# Fitting a helical minibinder to a tail assembly chaperone

The site considered here, on a tail assembly chaperone, mixes oily side chains with charged ones and spreads them across both helices and loops. A binder has to cover the nonpolar surface closely without leaving polar groups cut off from both water and a partner.

The target sequence is: MDILVGIKGNTFKMVFNLKVFRTLGKVWNLPSLPEVMERVSLIENIESGSFEVYEVLYDLIFQAIDCCPGNQIKISKEEIENLEISELMELAQGMTEGITASFPDSKTEEDTEKKITAPEN

The starting design, a minibinder of 69 residues, is: SMKEELEGFEKMLNELEAKMAALRAAVKAADAAGDKAGFEAFSQALLKTTTTYKLIRQVFDELFEEYNS

A model of the two together, with the target as the first chain:
Amino acid sequence: MDILVGIKGNTFKMVFNLKVFRTLGKVWNLPSLPEVMERVSLIENIESGSFEVYEVLYDLIFQAIDCCPGNQIKISKEEIENLEISELMELAQGMTEGITASFPDSKTEEDTEKKITAPEN
Amino acid sequence: SMKEELEGFEKMLNELEAKMAALRAAVKAADAAGDKAGFEAFSQALLKTTTTYKLIRQVFDELFEEYNS
């Protein structure tokens, strides 16, 4: 399933595969995928307003789009970094919703129908 | 090594599963207590933790397949 986000009137596809996270490891100069994913998890703290959390978010969004085949329009990381905060938050929300909808939790697959009451809102 | 990376991911996933279970319990308790602020805060934390879990699970599954190919 394609995760689709809108940026400045254009629609982009995102992927979240090994290529994305291995590339982030190079960008962040981190030696392992678990360390990359630990840094990615900083996006859980977006409400802190931390500059580091925003940088992780910018890098993740850019790489998910840039690594995705089939995007006919390219976007630069600078264009993502120049988004207003409200635009960035809407983009992050769309990305989060897309990830949640697209990647079933195999351990809780039978519980999905009853368990996912609280986070749906 | 790739084996060490897979083991690191298993530890991370287990920790997130425990955190998600604790957050589900916190949401339920806040709802029962009528704590609307707590309900919303824990629900948002649960959503964010679930997103992180699914990303890590995706990476783990892809790495595991690569290891066994």

All structures and effects on binding described here are computed, and none has been tested by experiment. Each mutant is made from, and compared with, the current lead, meaning the best design up to that point. Changes are always in the binder, and target residues are identified as such.

## 1. I to L at position 56

Here I56, which rests against target M37 from the binder's second helix, becomes leucine. Predicted binding is diminished, and the starting design remains the current lead.

Leucine still meets target M37, and binder K54 gains a contact with target I99, so the contacts do not explain the loss. These isomers branch at different carbons, and isoleucine's shape may simply fit better.

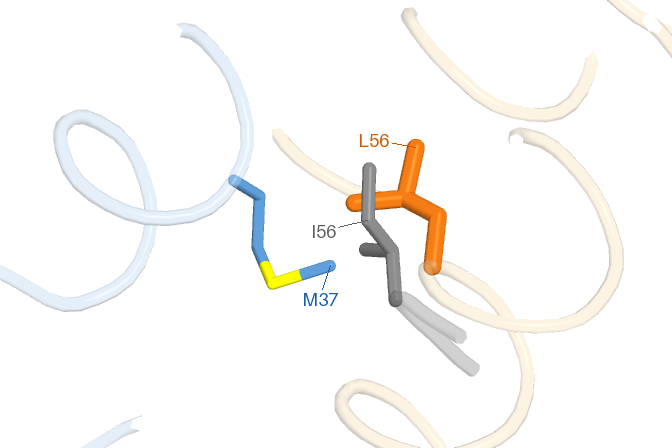
I to L at position 56 beside target M37, with the old side chain in gray, the new one in orange and the target in blue. Throughout, dashed lines are the polar contacts of just the one model drawn; only those that persist from model to model count as bonds in the text.

## 2. E to R at position 62

In the second helix, E62 touches target N17 and L18 and hydrogen-bonds to the latter's backbone. Calculations indicate that a change to arginine is roughly neutral toward complex formation, and it is not kept.

Arginine retains only the contact with target L18, and the binder shifts on the target. The hydrogen bond appears dispensable, perhaps because the shift compensates.

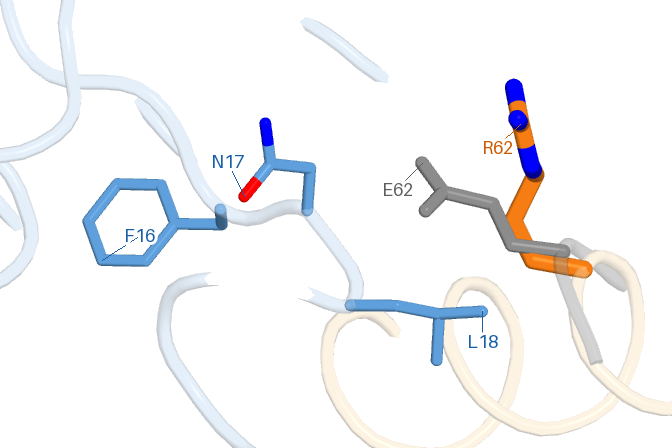
E to R at position 62, with target F16, N17 and L18.

## 3. F to Y at position 9

F9, in the first helix, lies against target L33, P34 and M37. The tyrosine mutant is predicted to perform far worse than the current lead and is dropped.

No reliable placement of the binder emerges, so there are no new contacts to interpret. Plausibly, tyrosine's hydroxyl is costly to bury against this nonpolar patch.

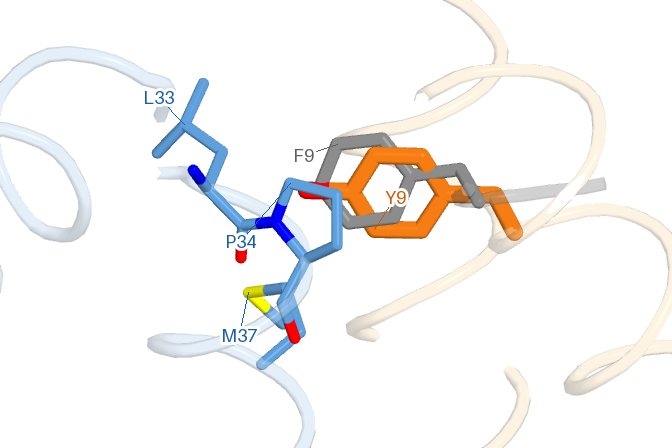
F to Y at position 9, with target L33, P34 and M37.

## 4. M to V at position 12

One helical turn along, M12 reaches target P34, M37 and E38. By the model's reckoning, the valine mutant binds about as well as the current lead, which stays in place.

The shorter valine makes no lasting contact with the target. Methionine's contacts therefore seem to add little: being at an interface does not always mean holding it together.

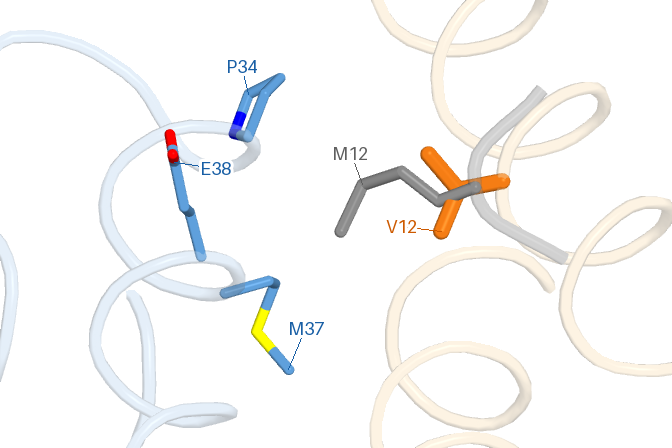
M to V at position 12, with target P34, M37 and E38.

## 5. L to V at position 46 and K to Q at position 48

In the second helix, L46 has no consistent target contact, while K48 touches target E44 and forms a salt bridge with target E47. The mutant carrying V46 and Q48 is predicted to bind much like the current lead, and neither change is kept.

V46 also makes no stable contact, and Q48 stays against target E44 without the salt bridge. The binder shifts, and its Q44 gains a hydrogen bond to target Q93, which may offset the loss.

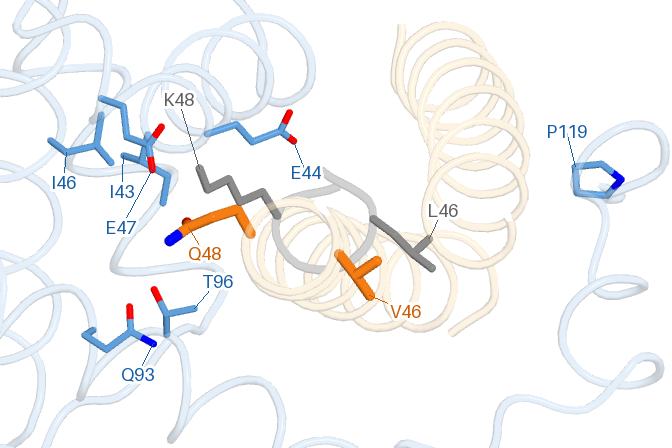
L to V at position 46 and K to Q at position 48, with target residues including E44, E47 and Q93.

## 6. K to L at position 48

Here K48 alone, the neighbor of target E44 and salt-bridge partner of target E47, becomes leucine. Predicted binding is enhanced, and this mutant becomes the current lead.

L48 keeps the contact with target E44 and adds target I46. Binder Q44 again hydrogen-bonds to target Q93, but it did so in mutant 5 without a net benefit. The likelier source of the gain is nonpolar contact with target I46, which can outweigh a salt bridge that competes with water.

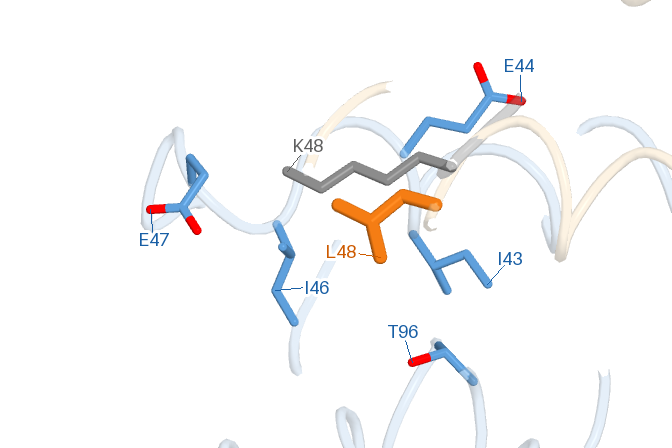
K to L at position 48, with target residues including E44, I46 and E47.

## 7. Q to K at position 44

In the current lead, Q44 of the second helix hydrogen-bonds to target Q93. Calculations indicate that lysine here neither favors nor disfavors the complex appreciably, so glutamine stays.

K44 forms a salt bridge with target E47, while the binder shifts and its T51 loses a hydrogen bond to target T100. This looks like an even exchange of polar interactions.

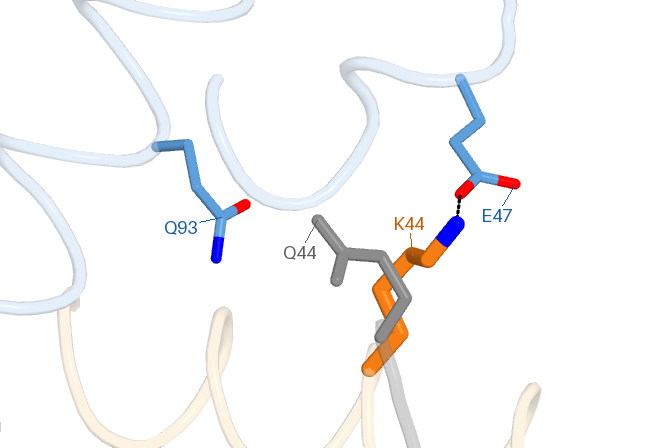
Q to K at position 44, with target E47 and Q93.

## 8. L to F at position 63

L63, late in the second helix, sits against target L33. The phenylalanine mutant is predicted to perform on par with the current lead and is not carried forward.

The ring meets the same target leucine, while binder F9 loses touch with target M37. There seems to be room for a larger nonpolar group, but no net reward for it.

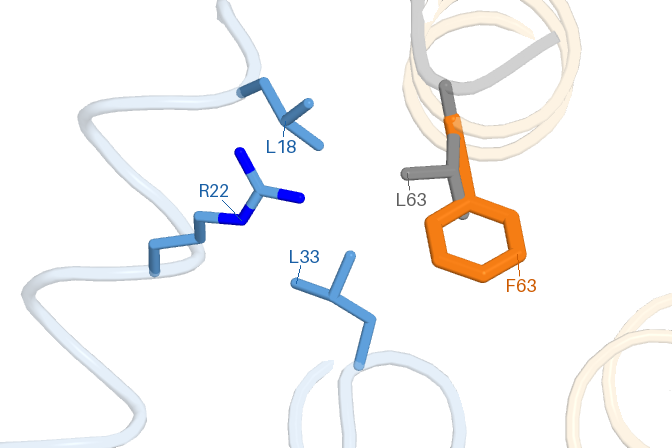
L to F at position 63, with target L18, R22 and L33.

## 9. R to H at position 57

R57, in the second helix, forms a salt bridge with D111 in a target loop. By the model's reckoning, the histidine mutant is about as good a binder as the current lead, and arginine is retained.

H57 has no persistent target contact, although binder L47, T51 and K54 pick up interactions elsewhere. Either these compensate or the salt bridge is worth little.

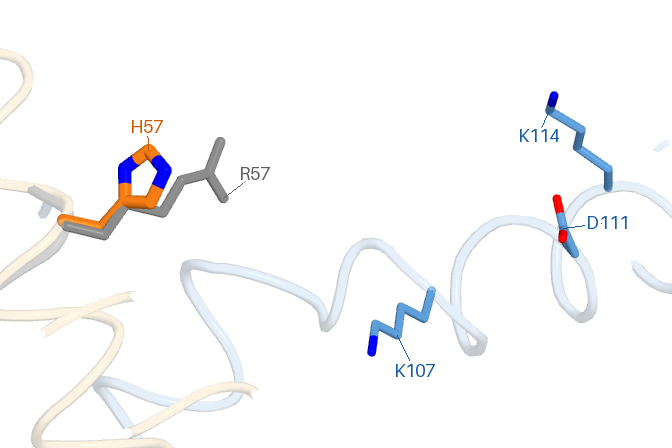
R to H at position 57, with target K107, D111 and K114.

## 10. L to S at position 48 and R to Q at position 57

L48 touches target E44 and I46, and R57 pairs with target D111. The mutant with S48 and Q57 is predicted to be a weaker binder than the current lead and is set aside.

Serine still meets target E44 but no longer reaches target I46, and glutamine gives up the salt bridge. Because mutant 9 tolerates losing that bridge, suspicion falls on the small, polar serine, though neither change is tested alone.

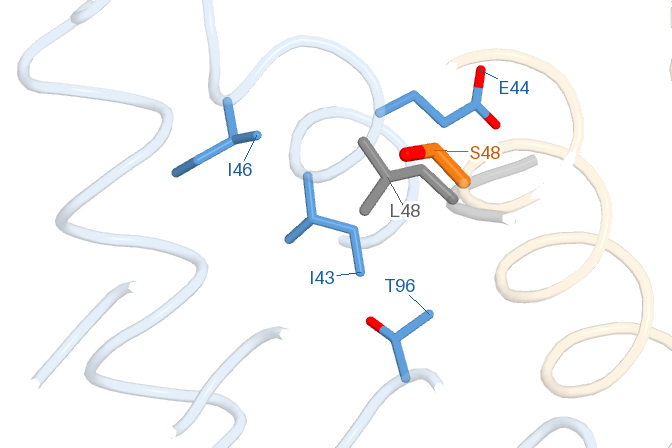
L to S at position 48, with target I43, E44, I46 and T96.

## 11. K to R at position 3

Here arginine replaces K3, which sits early in the first helix, touches target E120 and N121, and hydrogen-bonds to the former's backbone. Computed binding is essentially unaffected, and lysine stays.

Arginine keeps the charge but settles on no target residue. The contact with target E120 also vanishes in many other mutants, suggesting a loose association with the end of the target chain.

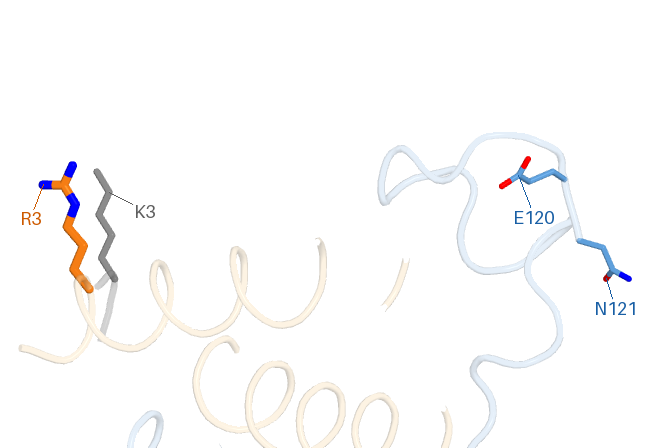
K to R at position 3, with target E120 and N121.

## 12. M to F at position 12 and R to H at position 57

M12 lies against target P34, M37 and E38, while R57 pairs with target D111. Calculations indicate that F12 and H57 together disfavor complex formation, so neither is kept.

F12 touches target M37 and E38 but loses target P34, and H57 again lacks a partner. The histidine change alone is neutral in the same background, which points to phenylalanine. Since the smaller valine is tolerated at position 12, an awkwardly fitting ring is a likelier cause than the missing contact.

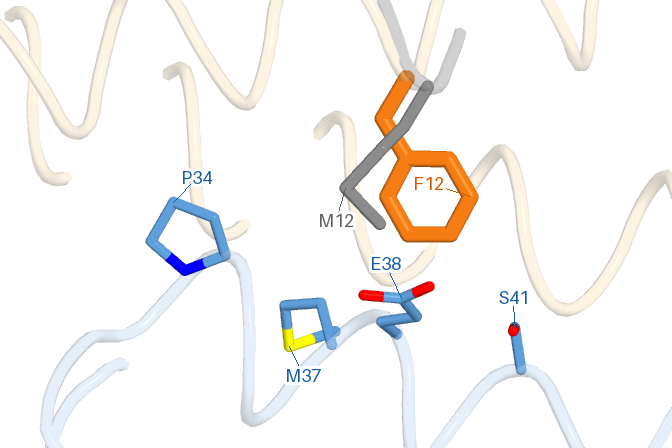
M to F at position 12, with target P34, M37, E38 and S41.

## 13. E to D at position 10

E10, in the first helix, only grazes target K115. The aspartate mutant is expected to perform on par with the current lead, which is unchanged.

Aspartate carries the same charge on a shorter arm and makes no regular target contact. There is probably little to lose from so marginal an interaction.

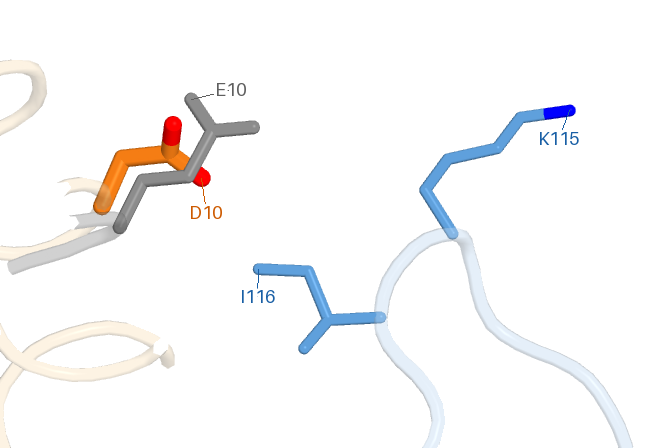
E to D at position 10, with target K115 and I116.

## 14. F to Y at position 9, with L48 present

Tyrosine again replaces F9 against target L33, P34 and M37, now in the design carrying L48. By the model's reckoning, this mutant is a far weaker binder than the current lead, and it is discarded.

This time the complex can be inspected: Y9 touches the same target residues, while binder E5 loses its hydrogen bond to the backbone of target L33. Together with mutant 3, this suggests that the patch accommodates the hydroxyl's polarity or added bulk poorly.

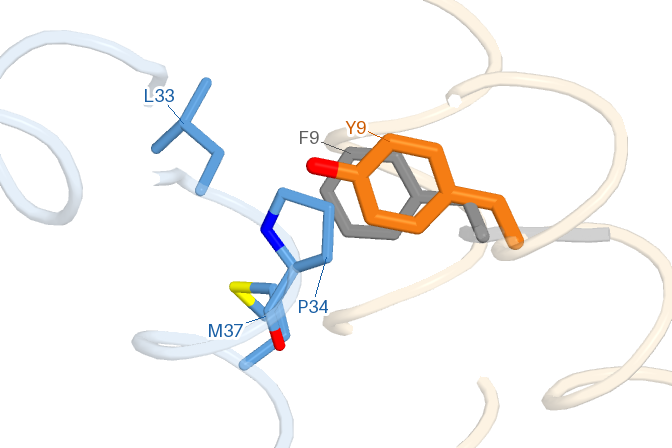
F to Y at position 9, beside target L33, P34 and M37.

## 15. V to K at position 59

V59, in the second helix, nestles against target F21 and M37. The lysine mutant is predicted to bind far more weakly than the current lead, so valine stays.

The model cannot place this binder with confidence. A long, charged side chain would probably have to shed its water among nonpolar neighbors that offer no countercharge.

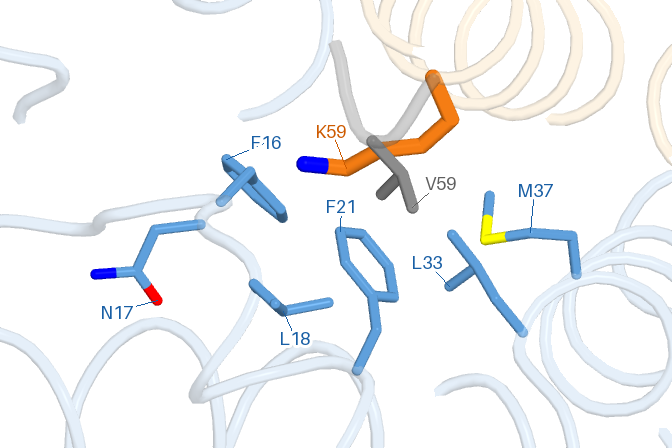
V to K at position 59, with target residues including F21, L33 and M37.

## 16. Q to R at position 58

Here arginine replaces Q58, a second-helix residue that touches target F103 and hydrogen-bonds to the backbone of target F16. Predicted binding is about the same, and the change is not adopted.

Arginine preserves both interactions and also lies against target F16. Both side chains offer a hydrogen-bond donor on a flexible stalk, which may make them interchangeable here.

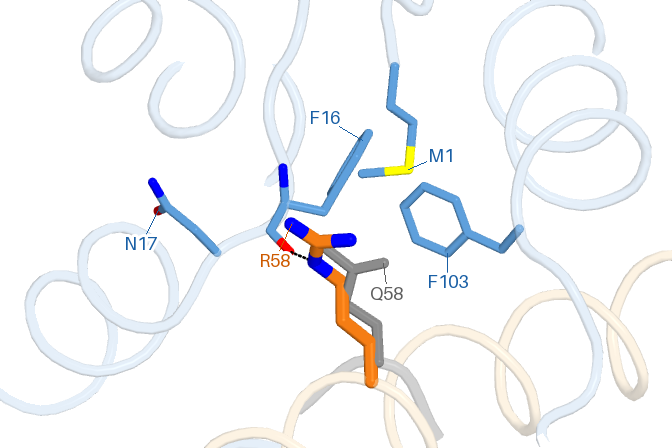
Q to R at position 58, with target M1, F16, N17 and F103.

## 17. L to A at position 16 and T to V at position 49

L16 in the first helix and T49 in the second each just brush target E44. Calculations indicate that A16 and V49 together favor complex formation, and both join L48 in the current lead.

Alanine has no sustained target contact, whereas valine settles against target E44 and binder T52 gains target I43. Swapping threonine's hydroxyl for a methyl may suit the glutamate's hydrocarbon stem, and alanine may allow a closer approach. Neither change is tested alone, so the credit belongs to the pair.

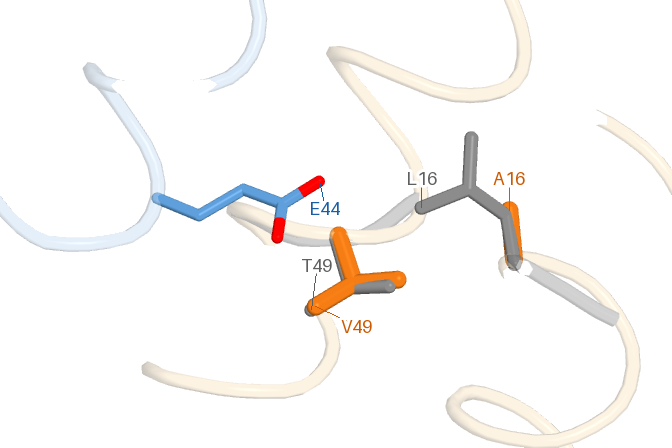
L to A at position 16 and T to V at position 49, with target E44.

## 18. F to L at position 9

F9, still against target L33, P34 and M37, now becomes leucine. This mutant is predicted to perform far better than the current lead and takes its place.

Leucine keeps the same partners, while binder E5 and V59 gain contacts with target L33, and binder L6 with target I116. A smaller nonpolar side chain probably lets the surrounding surfaces close together. That reading fits the predicted order at this position: leucine, then phenylalanine, then the larger and more polar tyrosine.

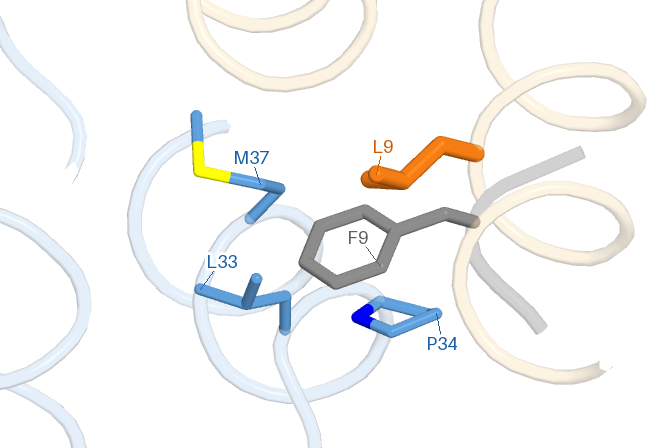
F to L at position 9, with target L33, P34 and M37.

## 19. E to S at position 7

E7, in the first helix, leans on target I116. By the model's reckoning, the serine mutant binds about as well as the current lead, and glutamate is retained.

Serine makes no lasting target contact, and binder F64 parts from target K114 and K115. These loop contacts appear to contribute little.

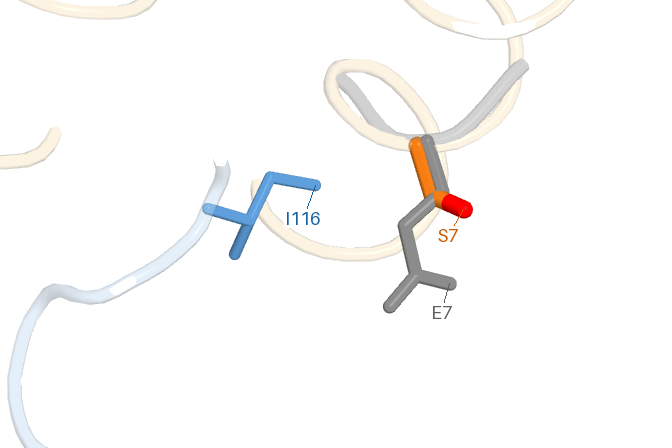
E to S at position 7, with target I116.

## What the target wants from a binder

The best design overall is mutant 18, which has a confidently modeled interface and is predicted to bind far better than the start. It carries F to L at position 9, L to A at position 16, K to L at position 48 and T to V at position 49.

Its sequence is: SMKEELEGLEKMLNEAEAKMAALRAAVKAADAAGDKAGFEAFSQALLLVTTTYKLIRQVFDELFEEYNS

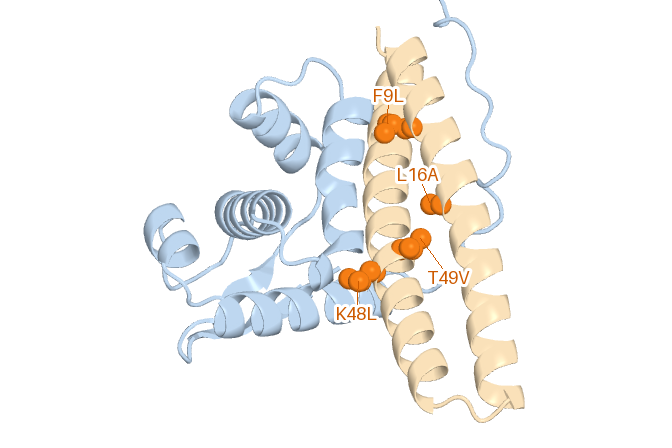
The whole final complex, with the target in pale blue, the binder in pale orange and the side chains that differ from the start as orange spheres.

Above all, the predictions favor well-fitted aliphatic side chains against the nonpolar patch formed by target F21, L33, P34 and M37. Among the residues tried, that means leucine at binder position 9, isoleucine at 56 and valine at 59. Around target E44 and I46, they favor leucine at binder position 48, along with the pairing of alanine at 16 and valine at 49. Binder L47, T51, T52, K54 and L55 also line the modeled interface, but no mutant tests their importance.

The predictions are largely indifferent to the single polar changes tried at binder positions 3, 7, 10, 44, 57, 58 and 62. They argue against aromatic rings at position 9, especially tyrosine, and against lysine at 59. Less certainly, they also disfavor phenylalanine at 12 and serine at 48. For this target, they reward nonpolar side chains of suitable size and shape more than extra bulk or additional salt bridges.